Researcher: The target is a YlxR domain-containing protein from unclassified Candidatus Epulonipiscium: MKDKQELIRVVRSNMGTVSIDFTGKSPGRGAYICNNLDCLQRAIKTRGLERSFKTAVPKCIYEELLRQGSV

The starting design is a 75-residue minibinder: QNLKEELIKIKEKNGIIIVIVDDDKMMKEMAAVFKLLGLDFIIEEIDADEFDEETRERYRFYYELFKSLKEELKA

Folding the sequences together gives this model.
Amino acid sequence: MKDKQELIRVVRSNMGTVSIDFTGKSPGRGAYICNNLDCLQRAIKTRGLERSFKTAVPKCIYEELLRQGSV
Amino acid sequence: QNLKEELIKIKEKNGIIIVIVDDDKMMKEMAAVFKLLGLDFIIEEIDADEFDEETRERYRFYYELFKSLKEELKA
């Protein structure tokens, strides 16, 4: 049985592309969010990632974050 | 010292605690403290070259708060 990640890393690449870093090692500037549904919904609702990255975050990233927290 | 209450007030004002760190050690220590306190948070990695005035003020505030929390946890 594998241990569940407690934080989700979202990374902004040097090109400005936002993606979820499932490895924890992707290059770019990251932000770590607690891995549970309430925390992820709070971060999305407050636009925390967009404030941190100073760029729009694609809808597909939000959908994937919510999928990660729902498990 | 009511550091937990200060963090709760920040959460209520901003909706979530967003902390800015510049190294992995500080990130891991902050995450451990916030999890211990049961808080919702985002921990930002940031480069000094990308600090604006708003970000710089938030970094300084949380850095001082983090030092205080770290001292309490050592005790």

Where do they meet?

Modeller: The structures and binding effects discussed here are all computed, not measured. The binder's second strand pairs with a target strand, Ile43 and Glu45 making backbone hydrogen bonds to target Tyr32 and Gly30. Binder Phe41 and Ile42 cover a hydrophobic patch that includes target Leu7, Ile33 and Cys34. Around it lie the target's positively charged Arg29, Arg42, Arg51 and Lys54. Each binder mutant is compared with the template, the best design so far.

Researcher: In strand 2, binder Glu44 touches and hydrogen-bonds to target Ser52. Does E44A push affinity up or down?

Modeller: Neither, by prediction, so the template stays. Alanine only grazes the target, while binder Ile18 gains contact with target Arg51. The hydrogen bond seems dispensable.

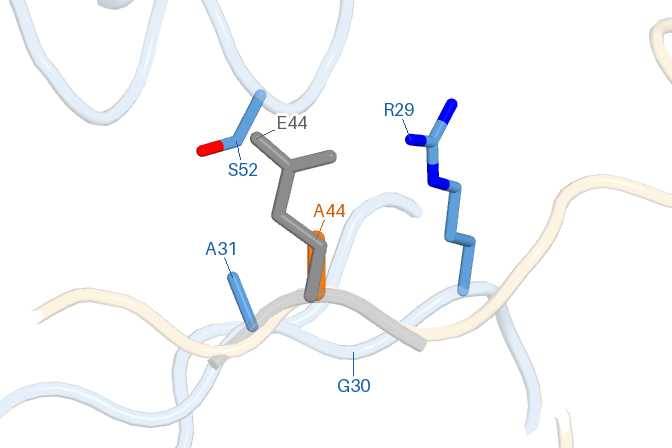
E44A beside target Arg29 and Ser52, with the old side chain gray, the new one orange and target residues blue. These views use one predicted model apiece and draw its polar contacts as dashes; only those that persist from model to model count as bonds in the text.

Researcher: Binder Ala31 in helix 2 touches target Leu7, Glu45 engages target Arg9, Gly30 and Tyr32, and loop Glu50 pairs with target Arg12 and Arg29. Would one anticipate weaker binding from A31R, E45A and E50R together?

Modeller: Yes, far weaker binding is anticipated, with no reliable pose. Removing two acids and adding two arginines probably suits this positive surface poorly.

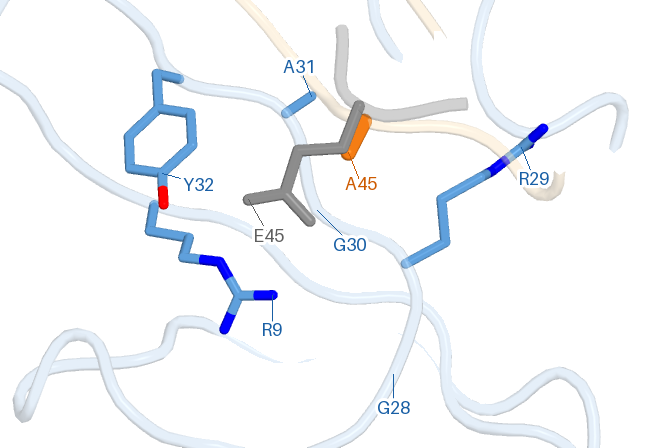
E45A, overlaid on the template's pose, near target Arg9, Gly30 and Tyr32.

Researcher: Binder loop residue Ile16 rests on target Arg42, Ala43 and Thr46, and Ile43 pairs with target Tyr32. What do I16L and I43Y do to the strength of the complex?

Modeller: They are predicted to weaken it greatly. The binder cannot be placed confidently, so contacts offer no explanation.

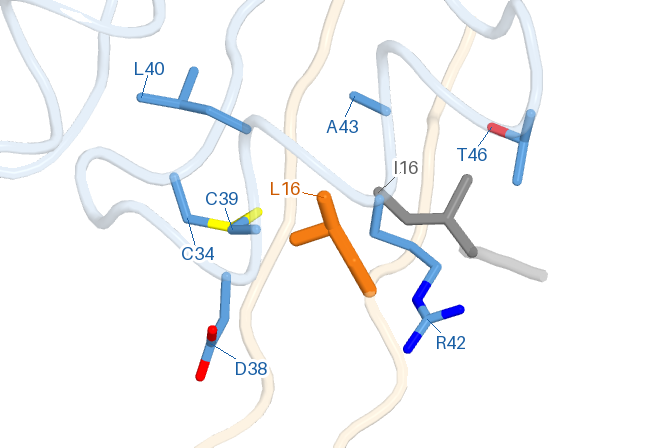
I16L, overlaid on the template's pose, near target Arg42, Ala43 and Thr46.

Researcher: Thr55, in binder helix 3, brushes target Lys54. Which way does T55D move affinity?

Modeller: Up, in the prediction, and this becomes the template. Aspartate also just brushes the lysine, so longer-range charge attraction may be responsible. Binder Lys11 now lies near target Arg42, a like charge.

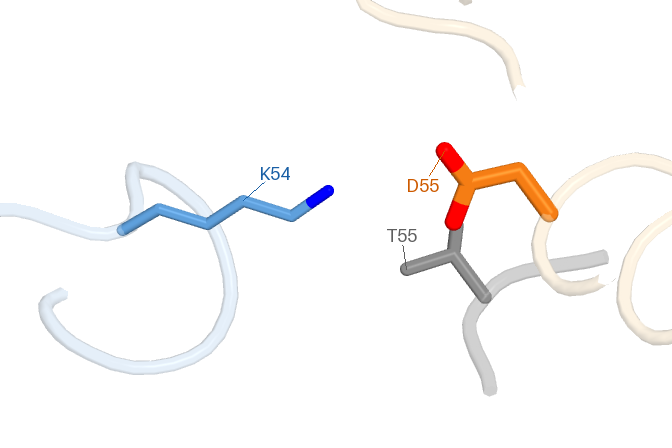
T55D beside target Lys54.

Researcher: Binder loop residue Asp40 touches target Cys39 and salt-bridges to target Arg42, while Glu44 now bonds to target Arg29 and Ser52. Should D40P with E44V bind less well?

Modeller: No, better binding is expected, and both carry forward. Proline and valine pack against those same partners. Binder Phe41 and Gly15 gain hydrogen bonds through their backbones to target Cys34 and Arg42, respectively. Rigid proline and strand-favoring valine may steady the pairing, though their contributions cannot be separated.

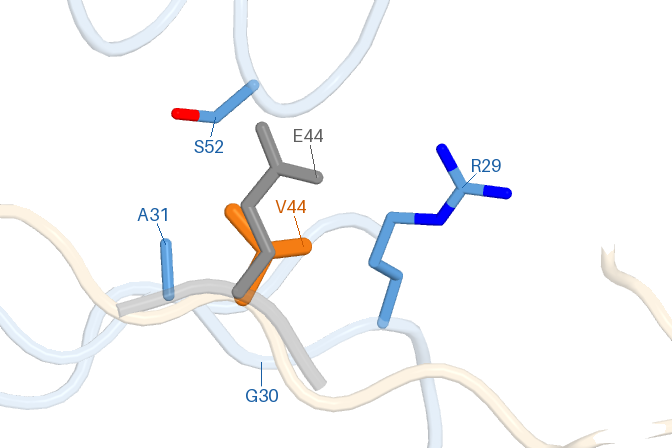
E44V beside target Arg29 and Ser52.

Researcher: Binder Ile42 sits against target Ile33 and Gly48, and Val44 against target Arg29 and Ser52. How do I42Q and V44S affect the complex?

Modeller: They weaken it in the model. Glutamine hydrogen-bonds to target Gly48 and Ser52, and serine to target Arg29, but those bonds probably fail to repay the cost of taking polar groups out of water.

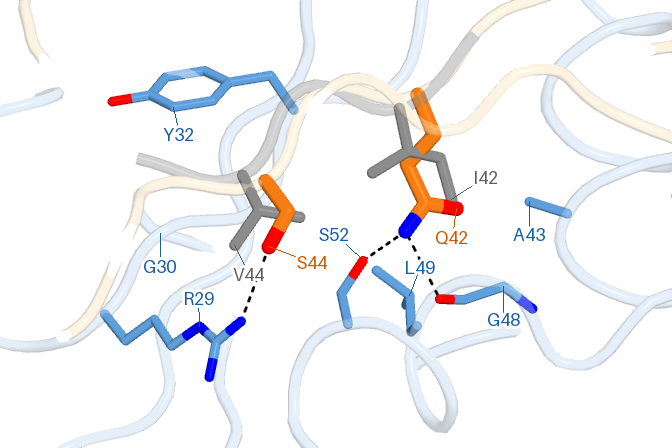
I42Q and V44S near target Arg29, Gly48 and Ser52.

Researcher: Binder Pro40 touches target Cys39 and Arg42, with Ile42 on the hydrophobic patch. Do P40V and I42L raise or lower affinity?

Modeller: Predicted affinity falls. Valine keeps proline's partners and leucine adds target Ala31 and Leu49, but binder Ile16 and Ile18 lose their packing on target Arg42 and Arg51. The altered shapes may shift the binder.

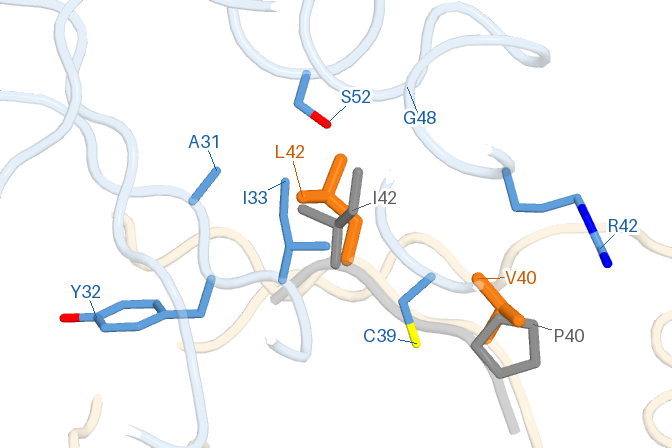
I42L and P40V near target Ile33, Cys39, Arg42 and Gly48.

Researcher: Asn14 in binder helix 1 hydrogen-bonds through its backbone to target Arg51, and loop Asp52 pairs with target Lys54. Would you expect N14V with D52R to bind less well?

Modeller: Yes, weaker binding is expected. Both interactions disappear, as does a salt bridge the template now shows between binder Asp55 and target Lys54. Charge reversal near that lysine plausibly contributes.

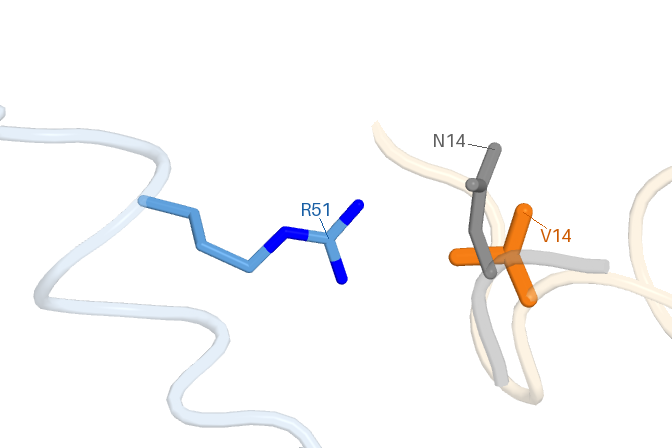
N14V beside target Arg51.

Researcher: In the same helix, binder Lys11 lies near target Arg42, and Asn14 bonds to target Arg51. What do K11A and N14E do to the complex?

Modeller: They are predicted to strengthen it, and both join the template. Binder Ala11 gains a backbone hydrogen bond to target Arg42, and Glu14 keeps the one to target Arg51. Less positive charge beside these arginines probably helps.

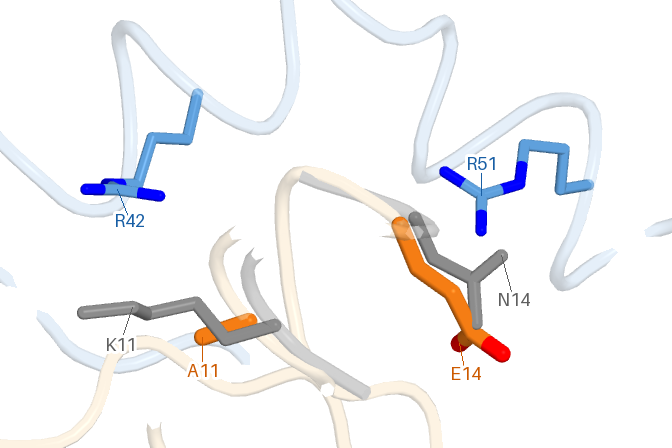
K11A and N14E beside target Arg42 and Arg51.

Researcher: Binder Pro40 contacts target Cys39 and Arg42, and Phe41 covers target Leu7 and Cys34. Do P40Q and F41R push affinity up or down?

Modeller: Far down, by prediction. Both new residues merely skim the target, and binder Ala11 and Gly15 lose their bonds to target Arg42. Polar replacements apparently undo a hydrophobic anchor.

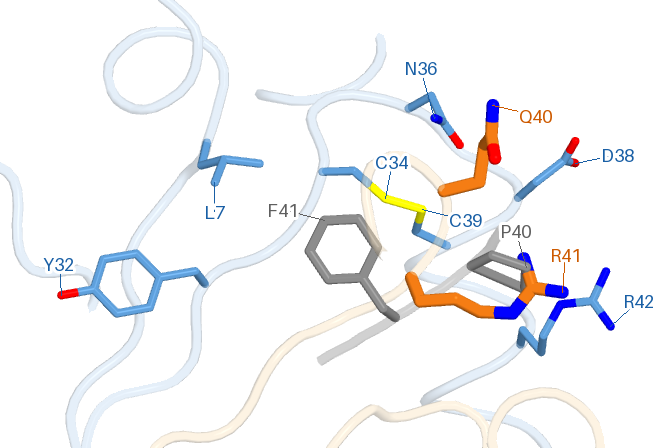
F41R and P40Q near target Leu7, Cys34 and Cys39.

Researcher: Binder Glu12 in helix 1 has no lasting contact, Lys35 in helix 2 salt-bridges to target Glu6, and Ile46 in strand 2 touches target Arg29. Would one anticipate weaker binding from E12G, K35S and I46V?

Modeller: No, one would anticipate better binding, and all three are kept. Glycine and serine make no stable contact, and valine hardly reaches target Arg29, which gains a salt bridge with binder Asp55. The smaller valine may make room for that, but no mutation is isolated.

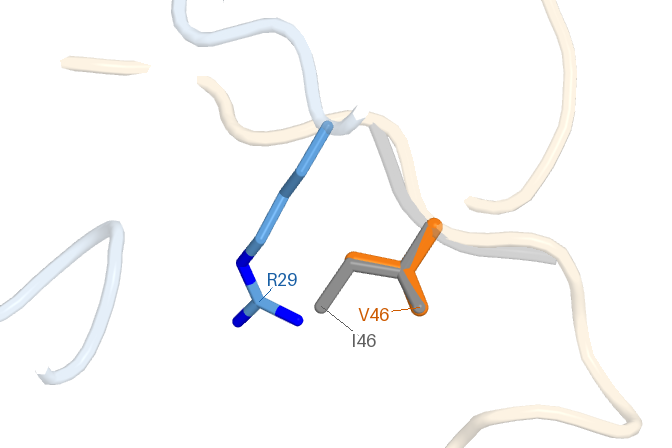
I46V beside target Arg29.

Researcher: Ala32, in binder helix 2, has no regular target partner. What does A32S do to binding strength?

Modeller: Nothing notable is predicted, and alanine stays. Serine finds no partner either, which probably explains it.

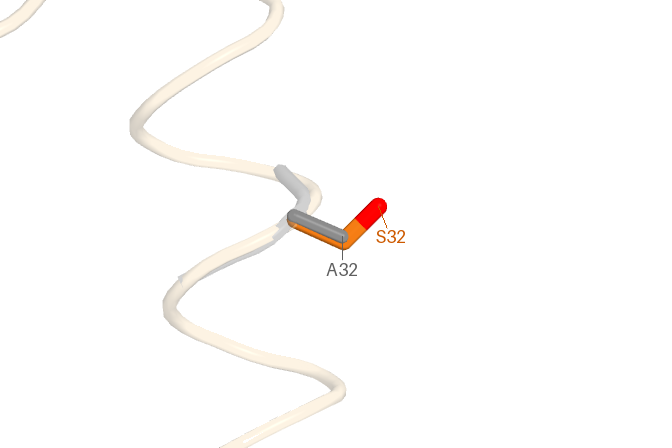
A32S, with no target residue close enough to draw.

Researcher: Binder Leu3 in helix 1 makes no lasting contact, while Met27 in helix 2 leans on target Tyr32. Where do L3A and M27L take affinity?

Modeller: Upward in the model, giving a new template. Alanine stays off the target, leucine keeps the tyrosine contact, and binder Pro40 loses target Cys39. The contacts don't explain this gain.

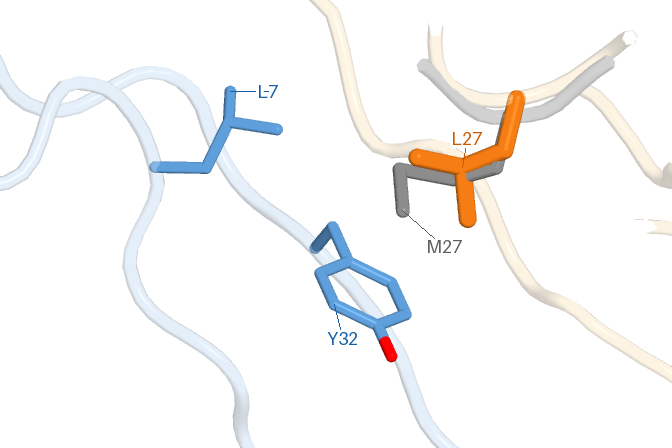
M27L near target Leu7 and Tyr32.

Researcher: Binder Val44 rests on target Arg29 and Ser52, and Asp55 pairs with target Arg29 and Lys54. Should V44E with D55E bind less well?

Modeller: Yes, weaker binding is predicted, although binder Glu44 bonds to both of valine's partners and Glu55 keeps both salt bridges. Binder Arg58 now approaches target Arg29 and Lys54, so repulsion may contribute, as may losing valine's strand preference.

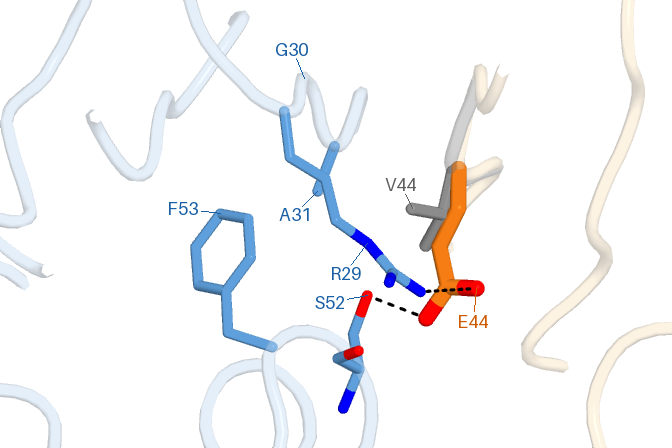
V44E beside target Arg29 and Ser52.

Researcher: Ile18, in binder strand 1, lies against target Gly48 and Arg51. How does I18M affect the complex?

Modeller: The modelled complex weakens. Methionine keeps both partners, but target Arg51 loses its bond to binder Glu14 and sits near binder Arg58. The longer side chain may disturb that arginine's placement.

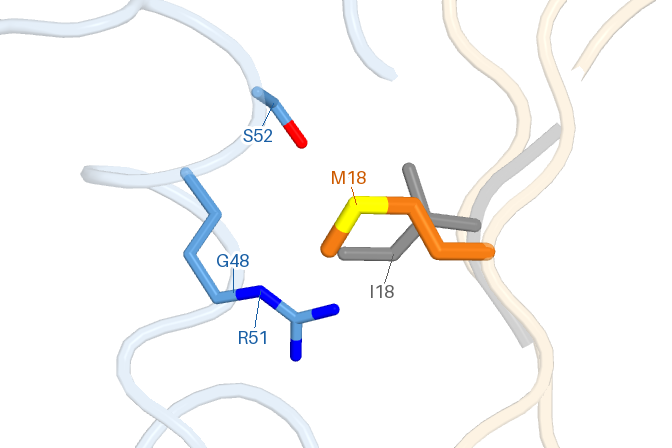
I18M beside target Gly48 and Arg51.

Researcher: Binder Ile42 now touches target Ala31, Ile33 and Gly48. Does I42W raise or lower affinity?

Modeller: It lowers predicted affinity sharply. Tryptophan reaches more residues, including target Val10, Leu49 and Phe53, but binder Phe41 loses its backbone bond to target Cys34. The bulky ring probably pries at the strand pairing.

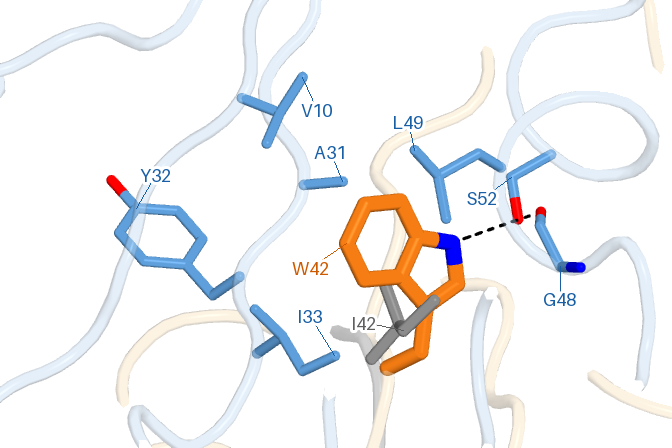
I42W among target Val10, Ile33, Gly48 and Leu49.

Researcher: Binder Glu14 bonds to target Arg51, and Phe41 covers target Leu7 and Cys34. Would you anticipate weaker binding from E14M with F41L?

Modeller: Yes, much weaker binding is anticipated. Both backbone bonds survive, but leucine loses the ring's packing. That loss, the missing negative charge, or both could be responsible.

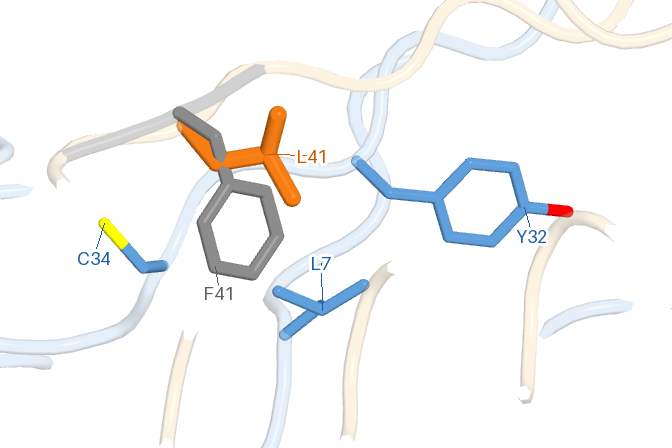
F41L near target Leu7, Tyr32 and Cys34.

Researcher: With binder Val44 against target Arg29 and Ser52, what does V44L do to the complex?

Modeller: It is predicted to weaken it. Leucine adds target Ala31 and Phe53, but binder Ile42 loses that same alanine and binder Asp55 loses its bridge to target Arg29. Extra bulk seems to displace neighbors.

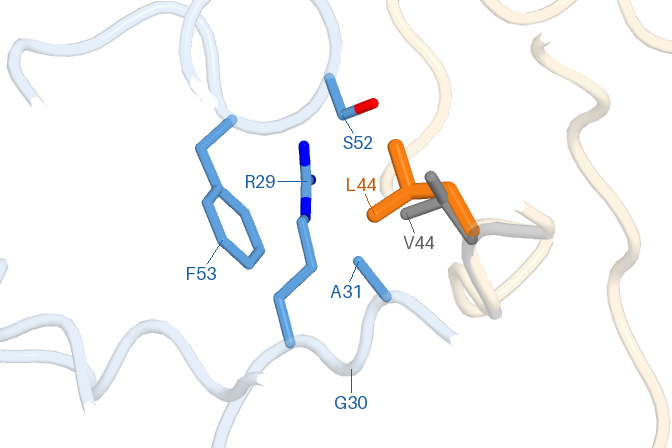
V44L near target Arg29, Ala31, Ser52 and Phe53.

Researcher: Binder Ile16 rests on target Arg42 and Ala43, and Asp52 pairs with target Lys54. Do I16R and D52E push affinity up or down?

Modeller: Steeply down, in the prediction. Glutamate keeps the salt bridge, and arginine hydrogen-bonds to target Thr46 but approaches target Arg51. Binder Ala11, Glu14 and Phe41 lose their backbone bonds to the target, plausibly through that repulsion.

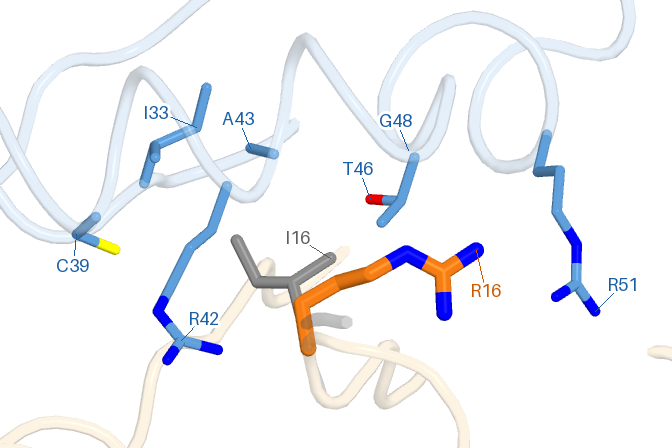
I16R near target Arg42, Thr46 and Arg51.

Researcher: Which design is best overall?

Modeller: The one carrying L3A, K11A, E12G, N14E, M27L, K35S, D40P, E44V, I46V and T55D. It has a confidently modelled interface and is predicted to bind far better than the start: QNAKEELIKIAGKEGIIIVIVDDDKMLKEMAAVFSLLGLPFIIVEVDADEFDEEDRERYRFYYELFKSLKEELKA

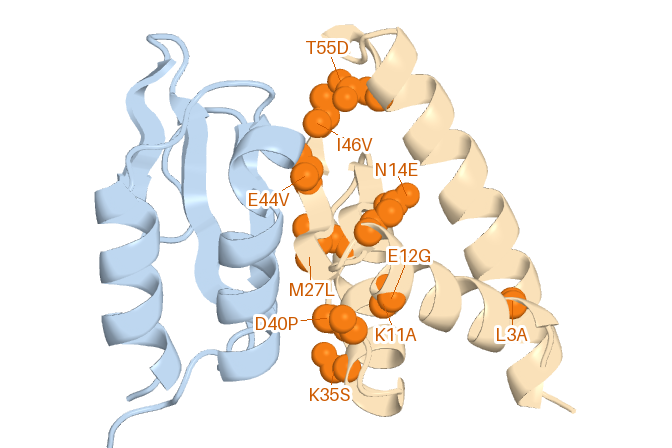
The final complex, with the target pale blue, the binder pale orange and side chains changed from the start as orange spheres.

Researcher: What does this target want from a binder?

Modeller: The predictions favor a strand whose positions 41, 43 and 45 pair with the backbone of target Cys34, Tyr32 and Gly30. On the binder, they favor aromatic Phe41 and compact, branched Ile42 and Val44, preceded by Pro40 and flanked by hydrophobic Ile16, Ile18, Leu27 and Ala31.

At the edges, they favor neutral or acidic residues where the backbone of binder positions 11, 14 and 15 meets target Arg42 and Arg51. Acids at binder positions 52, 54 and 55 pair with target Lys54, the last also with target Arg29.

They disfavor positive charge near those basic residues, polar replacements in the hydrophobic center, and extra bulk at binder positions 42 and 44. Added contacts do not appear to compensate for disturbing the backbone hydrogen bonds.